# Side-chain replacements in a minibinder against a GAF domain-containing protein

The target is a GAF domain-containing protein from Actinomycetota.

Target sequence: MLGLRRKRKDDVDAQVVLENLQRLEAVNATHLIGSEPRPEFDDLAEKASDALRAPMAFLSIVTADRTHLVGAAGLDGELEEVRQVACEESYCQHVVAFDDVLVVDNALADSLVADHPATADGVRAYLGVPIRKNGHTIGSFCVVDRKPRRWTDRNLATLEALAAQVTEAIG

Starting binder sequence: NKEKEDEEALIEIFRLFAELREILQSGKSISYEEADEYLSRFHPYRKKLSRRSRLMIRREFYPILEAILESLARNR

Predicted structure:
């Protein structure tokens, strides 16, 4: 299993990483927070949803306290309009904090996220890759499922290829 | 006790916030090193707070963080 082969960084204080000033300057340099929606990011999220056969996909840009869904596929309800959540309500904070891929095959069996609010809301599988600007991790490009998955090396390679297009589009 | 430890940490945090606000309101540019030092002093005190107190200080902290970022941007 892809997730079992990837070790996570121990004892990372996510709040300290999220609040790092150079990282936040890189986030601000994207000009994506509070700007007009760009349909190409929704299109890239849709491509990831289709290619990985996952019902949801996001380009998440992570500030110190909010995760902004700058690109999205499969959103419904109020989140489709609001397009943001608190960082503690999304797994994407961990992609930023670890500066590494986050692989969750089954959230209920994963000690990092078993008690996480997103897991309580029904998230069961997540595959997310870091998005970087100016040498800093500014967010995550991810797919999400309400059913457990077995993420593969091919799934990761596909997501990384689309994430490269995301990074190029950000500039 | 826990409640007393929480109150002591809040006092120190608001002292740090007051110092930062004074620097930022004076029109004086803050350096990366100075801002990082304040954040490094802040983080251990925040870890001592109850969950409720950590949520309470967010209203004060995130505007300060934005002001730091604006000051750093002007200094470039």
């Amino acid at each position: 299993m892809l997730g079992l082969r990837r070790k996570r960084k121990d004892d990372v204080d996510a709040q300290v990483v999220l609040e790092n000033l150079q990282r936040l300057e890189a986030v601000n340099a994207t000009h994506l927070i509070g700007s007009e929606p760009r349909p190409e990011f929704d299109d890239l999220a849709e491509k990831a949803s289709d290619a990985l056969r996952a019902p949801m996909a996001f380009l998440s840009i992570v500030t110190a306290d909010r995760t902004h869904l700058v690109g999205a596929a499969g959103l419904d309800g109020e989140l489709e309009e609001v397009r943001q959540v608190a960082c503690e309500e999304s797994y994407c904070q961990h992609v930023v904090a670890f500066d590494d891929v986050l692989v969750v095959d089954n959230a209920l069996a994963d000690s990092l996220v078993a008690d996480h609010p997103a897991t309580a809301d029904g998230v069961r599988a997540y595959l997310g890759v870091p998005i970087r600007k100016n040498g800093h991790t500014i967010g995550s490009f991810c797919v999400v499922d309400r059913k457990p998955r077995r993420w593969t090396d091919r799934n990761l390679a596909t997501l990384e290829a689309l994430a490269a297009q995301v990074t190029e589009a950000i500039g | 006790n826990k409640e007393k430890e929480d109150e002591e940490a809040l006092i120190e945090i608001f002292r740090l916030f007051a110092e930062l606000r004074e620097i930022l309101q004076s029109g004086k540019s803050i350096s990366y090193e100075e801002a990082d030092e304040y954040l490094s002093r802040f983080h251990p005190y925040r870890k001592k707070l109850s969950r409720r107190s950590r949520l309470m200080i967010r209203r004060e902290f995130y505007p300060i963080l934005e002001a730091i970022l604006e000051s750093l941007a002007r200094n470039r």

All structures and binding outcomes here are computational predictions, and none comes from an experiment.

## Mutant 1: Asp36Thr, Leu72Ile and Arg76Tyr

This variant is predicted to lose much of the starting design's affinity. The binder's terminal Arg76 forms a salt bridge with the target's Glu25, whereas the uncharged tyrosine finds no lasting partner. In binder helix 3, Leu72 rests against target Leu21, but isoleucine only grazes Leu21 and Glu25. Position 36, in helix 2, stays peripheral. Lost charge pairing and looser packing could both contribute, and the starting design remains the incumbent.

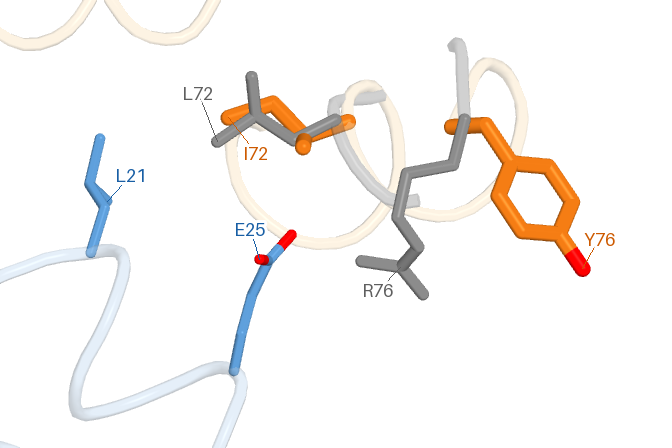
Leu72Ile and Arg76Tyr beside target Leu21 and Glu25, with old side chains in gray, new ones in orange and target residues in blue. Here and below, any dashes link polar atoms that lie close in one sampled model; a bond that most other predictions lack is treated as absent in the text.

## Mutant 2: Asp36Asn, Pro44Ala and Arg58Lys

The modelled grip of this variant on the target tightens. Lys58 in helix 3 keeps arginine's salt bridge to target Glu88, position 36 still only brushes target Leu21, and position 44 makes no regular contact. Binder Lys47 even loses its pairing with target Asp13, so the contacts do not explain the gain. Alanine may suit helix 2 better than proline, but no replacement can be credited individually. All three enter the new incumbent.

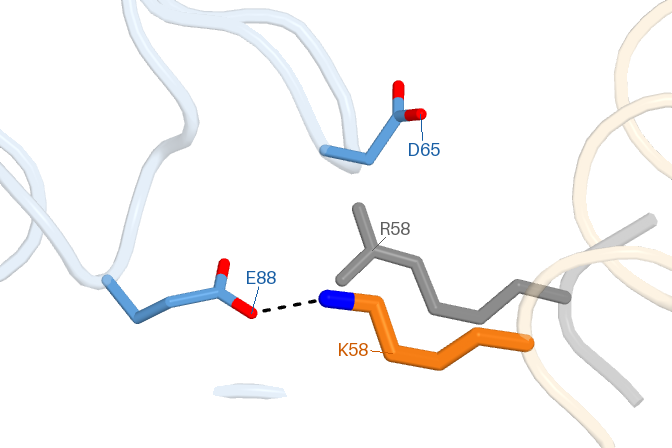
Arg58Lys with target Asp65 and Glu88.

## Mutant 3: Tyr32Lys, Arg46Gln and Leu72Val

For the complex, these replacements are predicted to be strongly affinity-reducing. In the incumbent, Tyr32 of helix 2 lies against target Gln22 and Glu25 and hydrogen-bonds to the latter, Arg46 pairs with target Glu19, and Leu72 covers target Leu21. The mutant cannot be placed reliably, so its contacts are unknown. Disturbing several parts of the interface at once may be too much, and the incumbent stays.

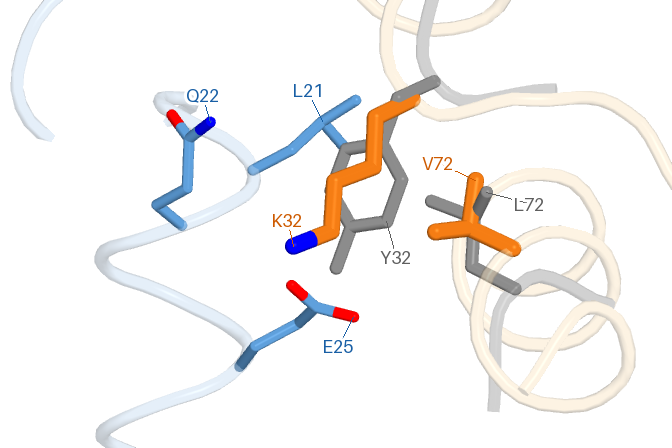
Tyr32Lys and Leu72Val, overlaid on the earlier design's pose, with target Leu21, Gln22 and Glu25.

## Mutant 4: Phe42Lys

All told, the Phe42Lys variant is expected to bind the target more strongly. The phenylalanine in helix 2 hardly reaches target Glu19, while lysine forms a salt bridge with it. The binder's other residues adjust: Arg46 switches from Glu19 to target Asp13, His43 gains contact with target Gln15, and Tyr62 gives up a hydrogen bond to Glu19. The likely benefit is that Lys42 satisfies one acidic group and frees Arg46 for another. This mutant becomes the incumbent.

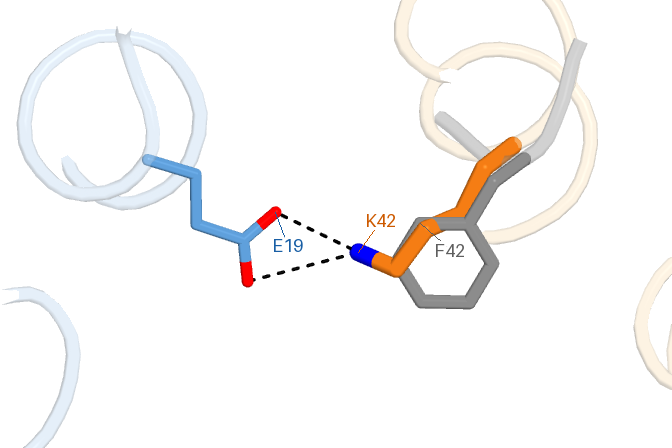
Phe42Lys next to target Glu19.

## Mutant 5: Ala35Glu

Ala35Glu makes the binder much worse at binding in the prediction. The small alanine in helix 2 sits at the very edge of target Leu21, and with glutamate no trustworthy binding arrangement emerges. A larger, charged side chain probably fits poorly beside this hydrophobic residue, so even a position with little contact can be restrictive. Ala35 is retained.

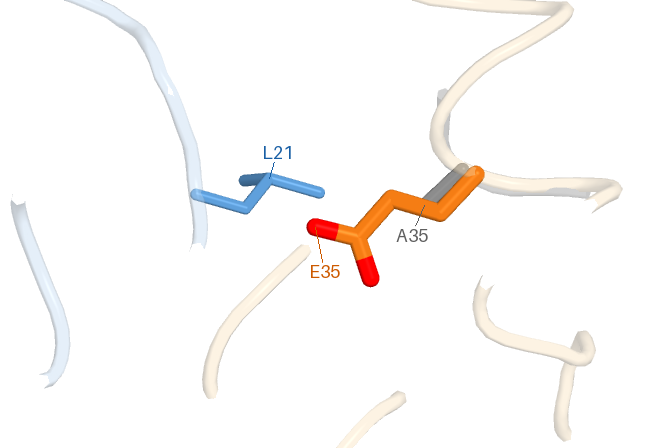
Ala35Glu, superimposed on the earlier design's pose, beside target Leu21.

## Mutant 6: Lys47Ser, Ile68Val and Leu72Val

If these replacements are applied, predicted binding goes down sharply. In helix 3, Val68 still meets target Leu21, but Val72 loses leucine's light touch on it and only skims target Glu25. In helix 2, Ser47 drops a marginal contact with target Asp13, and His43 leaves target Gln15. Shortening two hydrophobic side chains plausibly leaves Leu21 less well covered, though their effects cannot be separated from the serine's. The incumbent stands.

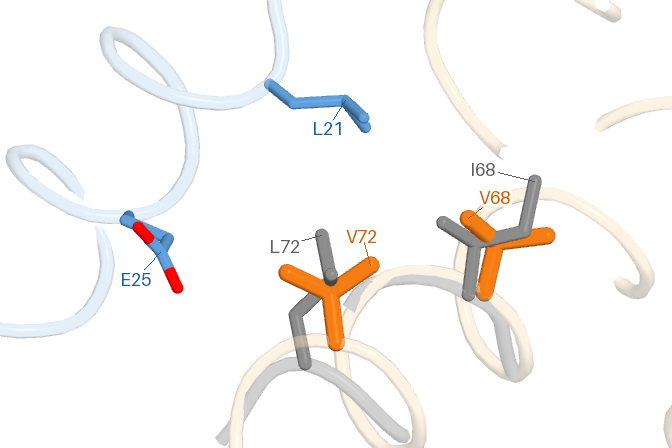
Ile68Val and Leu72Val with target Leu21 and Glu25.

## Mutant 7: Tyr62Phe

The Tyr62Phe variant keeps roughly the same predicted affinity. Both rings lie against the target's loop residues Ala64 and Asp65 from helix 3. Removing the hydroxyl costs a hydrogen bond to target Gln15, which binder Lys58 now contacts. That bond appears dispensable, or else is compensated. With no clear gain, the incumbent keeps tyrosine.

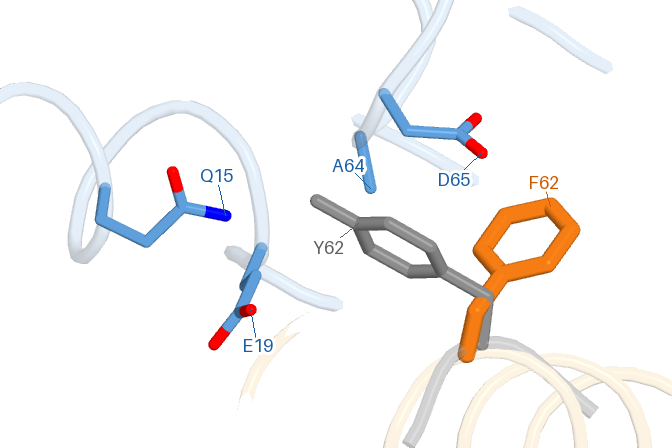
Tyr62Phe among target Gln15, Glu19, Ala64 and Asp65.

## Mutant 8: Tyr62Val

The computed grip of the Tyr62Val variant tightens. Valine gives up tyrosine's contacts with target Gln15 and Ala64 and keeps only the one with Asp65. Nearby, binder Lys58 settles against Gln15 and Asp65, and binder Arg59 gains a salt bridge to target Glu88. Since removing the hydroxyl alone changes little, the benefit probably comes from removing the ring and letting helix 3 seat differently. Val62 joins the incumbent.

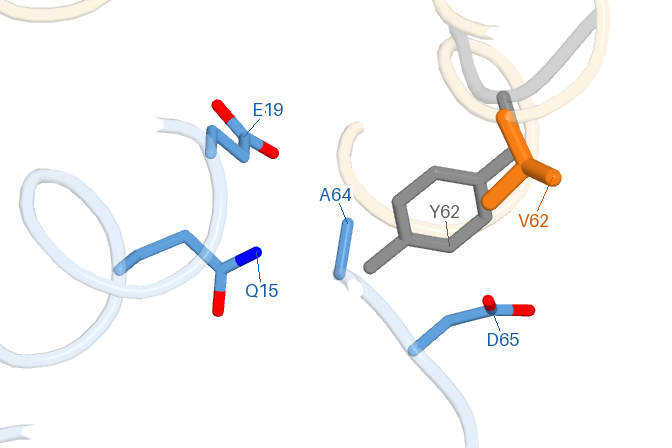
Tyr62Val with target Gln15, Glu19, Ala64 and Asp65.

## Mutant 9: Tyr32His, Leu69Phe and Arg76Lys

In the modelled complex, this combination greatly reduces affinity. His32 preserves tyrosine's hydrogen bond and contact with target Glu25, but Lys76 does not reproduce arginine's salt bridge to it. In helix 3, Phe69 keeps leucine's contacts with target Leu21 and Leu24 and extends to Glu25. Meanwhile, binder Ile68 leaves Leu21 and binder His43 leaves target Gln15. Crowding by the ring and lysine's shorter reach are both plausible causes. The incumbent is unchanged.

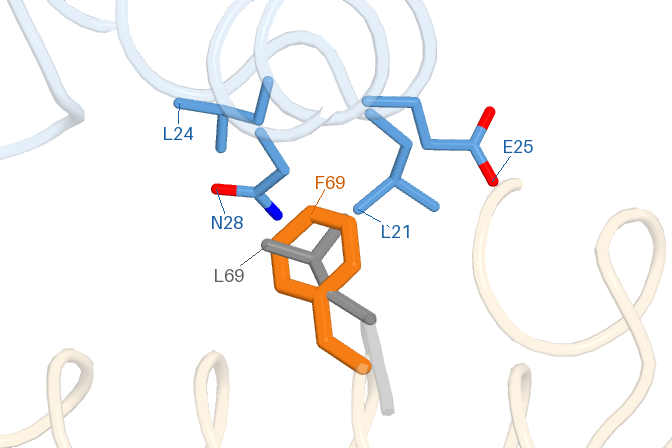
Leu69Phe with target Leu21, Leu24, Glu25 and Asn28.

## Mutant 10: Tyr32Asn, Phe61Lys and Ile68Lys

Overall, this variant is predicted to bind far more weakly, and its position on the target is uncertain. It replaces the tyrosine bonded to target Glu25 and two hydrophobic residues of helix 3: Phe61, against target Glu19, and Ile68, against target Leu21. Lysine might seem a natural partner for Glu19, but any benefit fails to rescue this combination. Placing charges on a largely nonpolar helix face is probably costly. None of these replacements is kept.

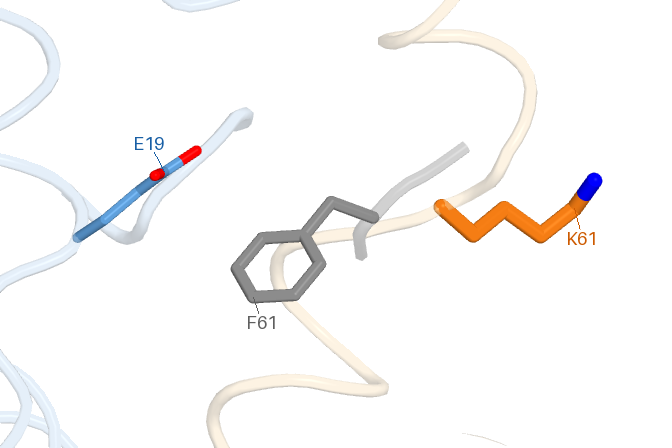
Phe61Lys, overlaid on the earlier design's pose, near target Glu19.

## Mutant 11: Arg46Pro

According to the prediction, Arg46Pro makes the binder bind much worse. Arginine pairs with target Asp13 and lies along target Gln15, whereas proline holds no persistent contact. Binder His43 also loses Gln15, and binder Arg59 loses target Glu88. Proline lacks both the charge and the backbone hydrogen that a helix uses for bonding, so it may distort helix 2 as well as remove a salt bridge. Arg46 stays.

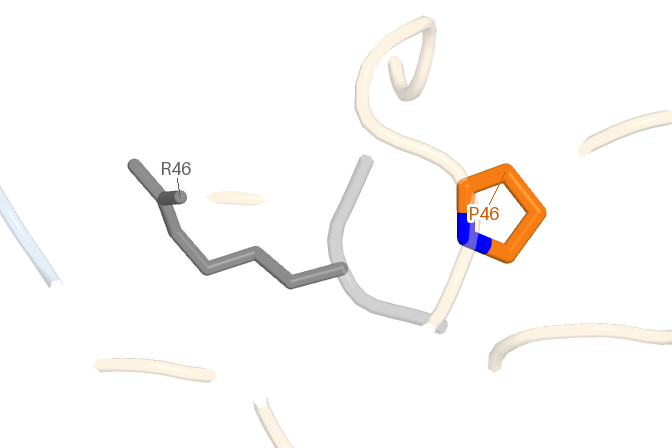
Arg46Pro with the old binder laid onto the new pose, where no target residue is near enough to be drawn.

## Mutant 12: Leu55Lys, Arg59Asp and Leu72Tyr

With these replacements applied, binding is expected to go down. Leu55 and Arg59 of helix 3 both engage target Glu88, by packing and by a salt bridge respectively, and neither successor holds on. Aspartate may be repelled by the glutamate. Tyr72, despite its size, only brushes target Leu21 and Glu25, while binder Ile68 and His43 lose target Leu21 and Gln15 respectively. The damage could come from either end of the helix, and the incumbent remains.

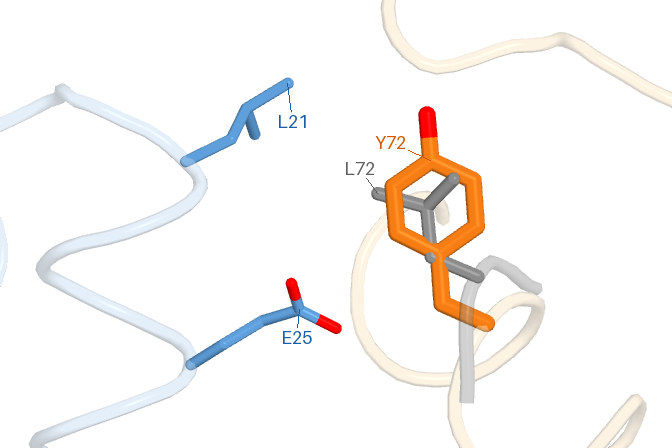
Leu72Tyr beside target Leu21 and Glu25.

## Mutant 13: Leu39Arg, Phe61Asn and Val62Lys

This variant suffers a large loss of predicted affinity and has no dependable placement. In the incumbent, Leu39 of helix 2 touches target Leu21, Phe61 touches target Glu19, and Val62 touches target Asp65. All three become polar or charged. The target's acidic residues evidently do not make added positive charge sufficient, perhaps because nonpolar packing is sacrificed for it. The incumbent is kept.

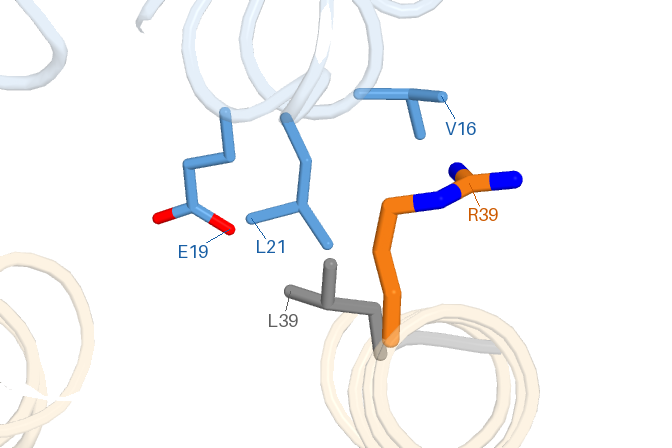
Leu39Arg, superimposed on the earlier design's pose, with target Val16, Glu19 and Leu21.

## Mutant 14: Leu69Phe

The predicted grip of the Leu69Phe variant loosens greatly. As in mutant 9, the ring contacts target Leu21 and Leu24 and adds Glu25, but here binder Leu65 loses its contact with target Glu19. This replacement alone is therefore enough for a large loss. The extra bulk probably keeps helix 3 from seating properly, a reminder that touching more residues need not mean fitting better. Leu69 is retained.

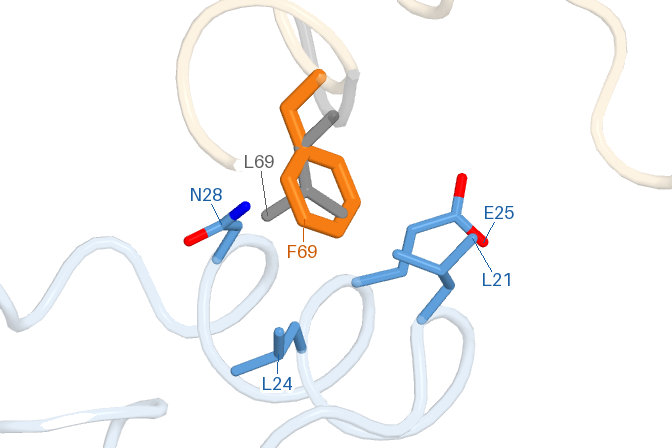
Leu69Phe on its own, with target Leu21, Leu24, Glu25 and Asn28.

## Mutant 15: Tyr32Leu

For the complex, Tyr32Leu is computed to be about affinity-neutral. Leucine gives up tyrosine's hydrogen bond and contact with target Glu25 and instead leans on target Leu21 and Gln22. Binder Arg59 also loses its salt bridge to target Glu88. Nonpolar contact seems able to substitute for the hydrogen bond, so tyrosine is not essential here, although it stays in the incumbent.

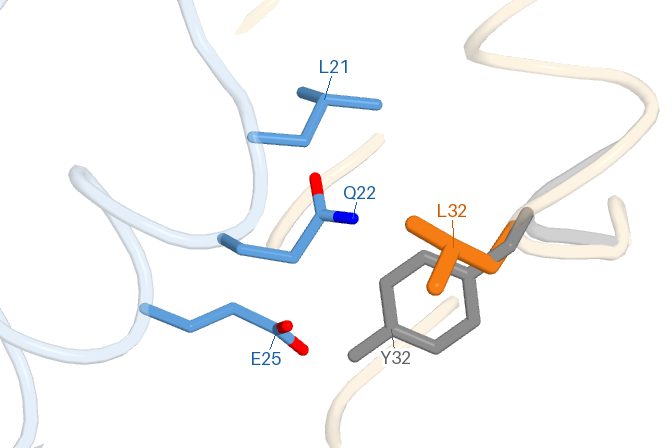
Tyr32Leu with target Leu21, Gln22 and Glu25.

## Mutant 16: Leu39Arg, Lys58Tyr and Leu69Ile

Taken together, these replacements are predicted to weaken binding greatly, leaving no credible model of the complex. Tyr58 cannot supply the charge with which lysine pairs with target Glu88 while lying against Gln15 and Asp65. Arg39 replaces a leucine that meets target Leu21, and Ile69 reshapes the side chain facing target Leu21 and Leu24. Arg39 also appears in mutant 13, which makes it suspect, but it is never tested alone. The incumbent holds.

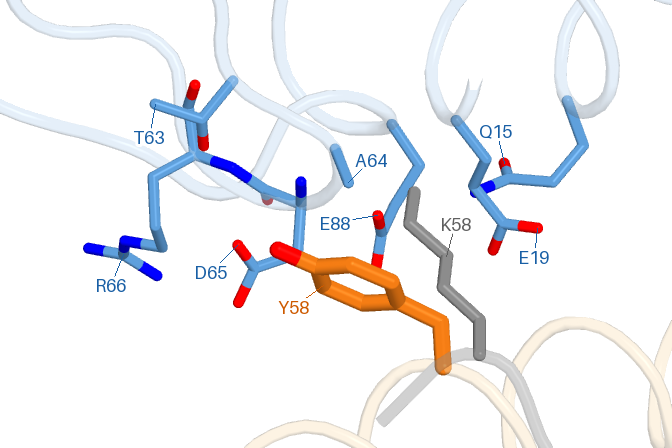
Lys58Tyr, overlaid on the earlier design's pose, with target Gln15, Glu19, Asp65 and Glu88 among the surrounding residues.

## Mutant 17: Val62Ile

Val62Ile leaves the binder's predicted binding about the same. Isoleucine keeps valine's contact with target Asp65 and adds Ala64. Binder Lys58 gains a hydrogen bond to target Gln15, while binder Arg59 loses target Glu88. These changes may offset each other, and the site seems to accept either branched aliphatic residue. Valine stays.

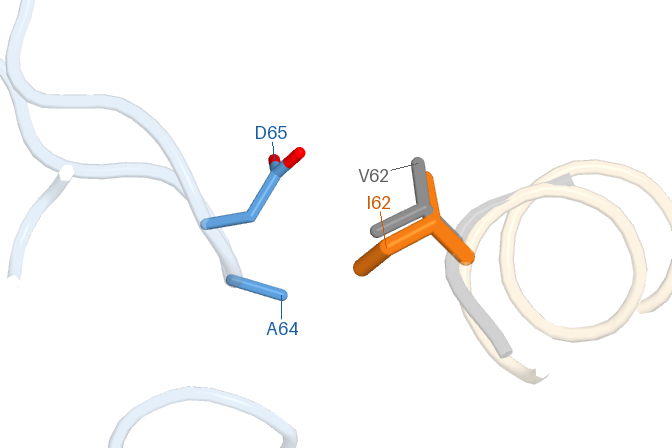
Val62Ile beside target Ala64 and Asp65.

## The final design

The best design is mutant 8, which carries Asp36Asn, Phe42Lys, Pro44Ala, Arg58Lys and Tyr62Val. It is predicted to bind far better than the starting design, and its interface is modelled with confidence.

Final binder sequence: NKEKEDEEALIEIFRLFAELREILQSGKSISYEEANEYLSRKHAYRKKLSRRSRLMIKREFVPILEAILESLARNR

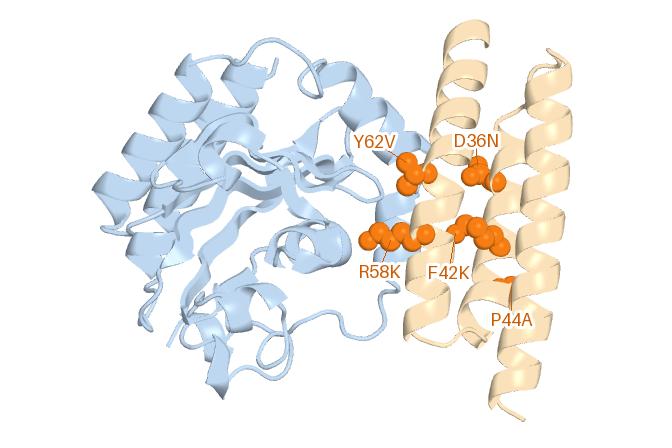
The final complex, with the target in pale blue, the binder in pale orange and side chains that differ from the start as orange spheres.

## What this target wants from a binder

The predictions favor closely fitted aliphatic side chains around the target's Leu21 and Leu24, supplied by binder Leu39, Leu65, Ile68, Leu69 and Leu72. Glutamate at binder position 35 and phenylalanine at 69 are each strongly disfavored on their own. Shorter or charged residues on this face also fare poorly, though that evidence comes from combined replacements.

Around this patch, the models favor positive charges that reach the target's acidic groups: Lys42 for Glu19, Arg46 for Asp13, Lys58 for Glu88 and Arg76 for Glu25. Binder Arg59 also pairs with Glu88, but that bridge can disappear without a net loss. Binder His43 and Phe61 add to the contacts around target Glu19, and proline is best avoided at binder position 46.

Two binder positions allow some choice. Position 32 accepts tyrosine or leucine beside the target's helix, while position 62, facing target Asp65, is predicted to do better with valine or isoleucine than with an aromatic ring.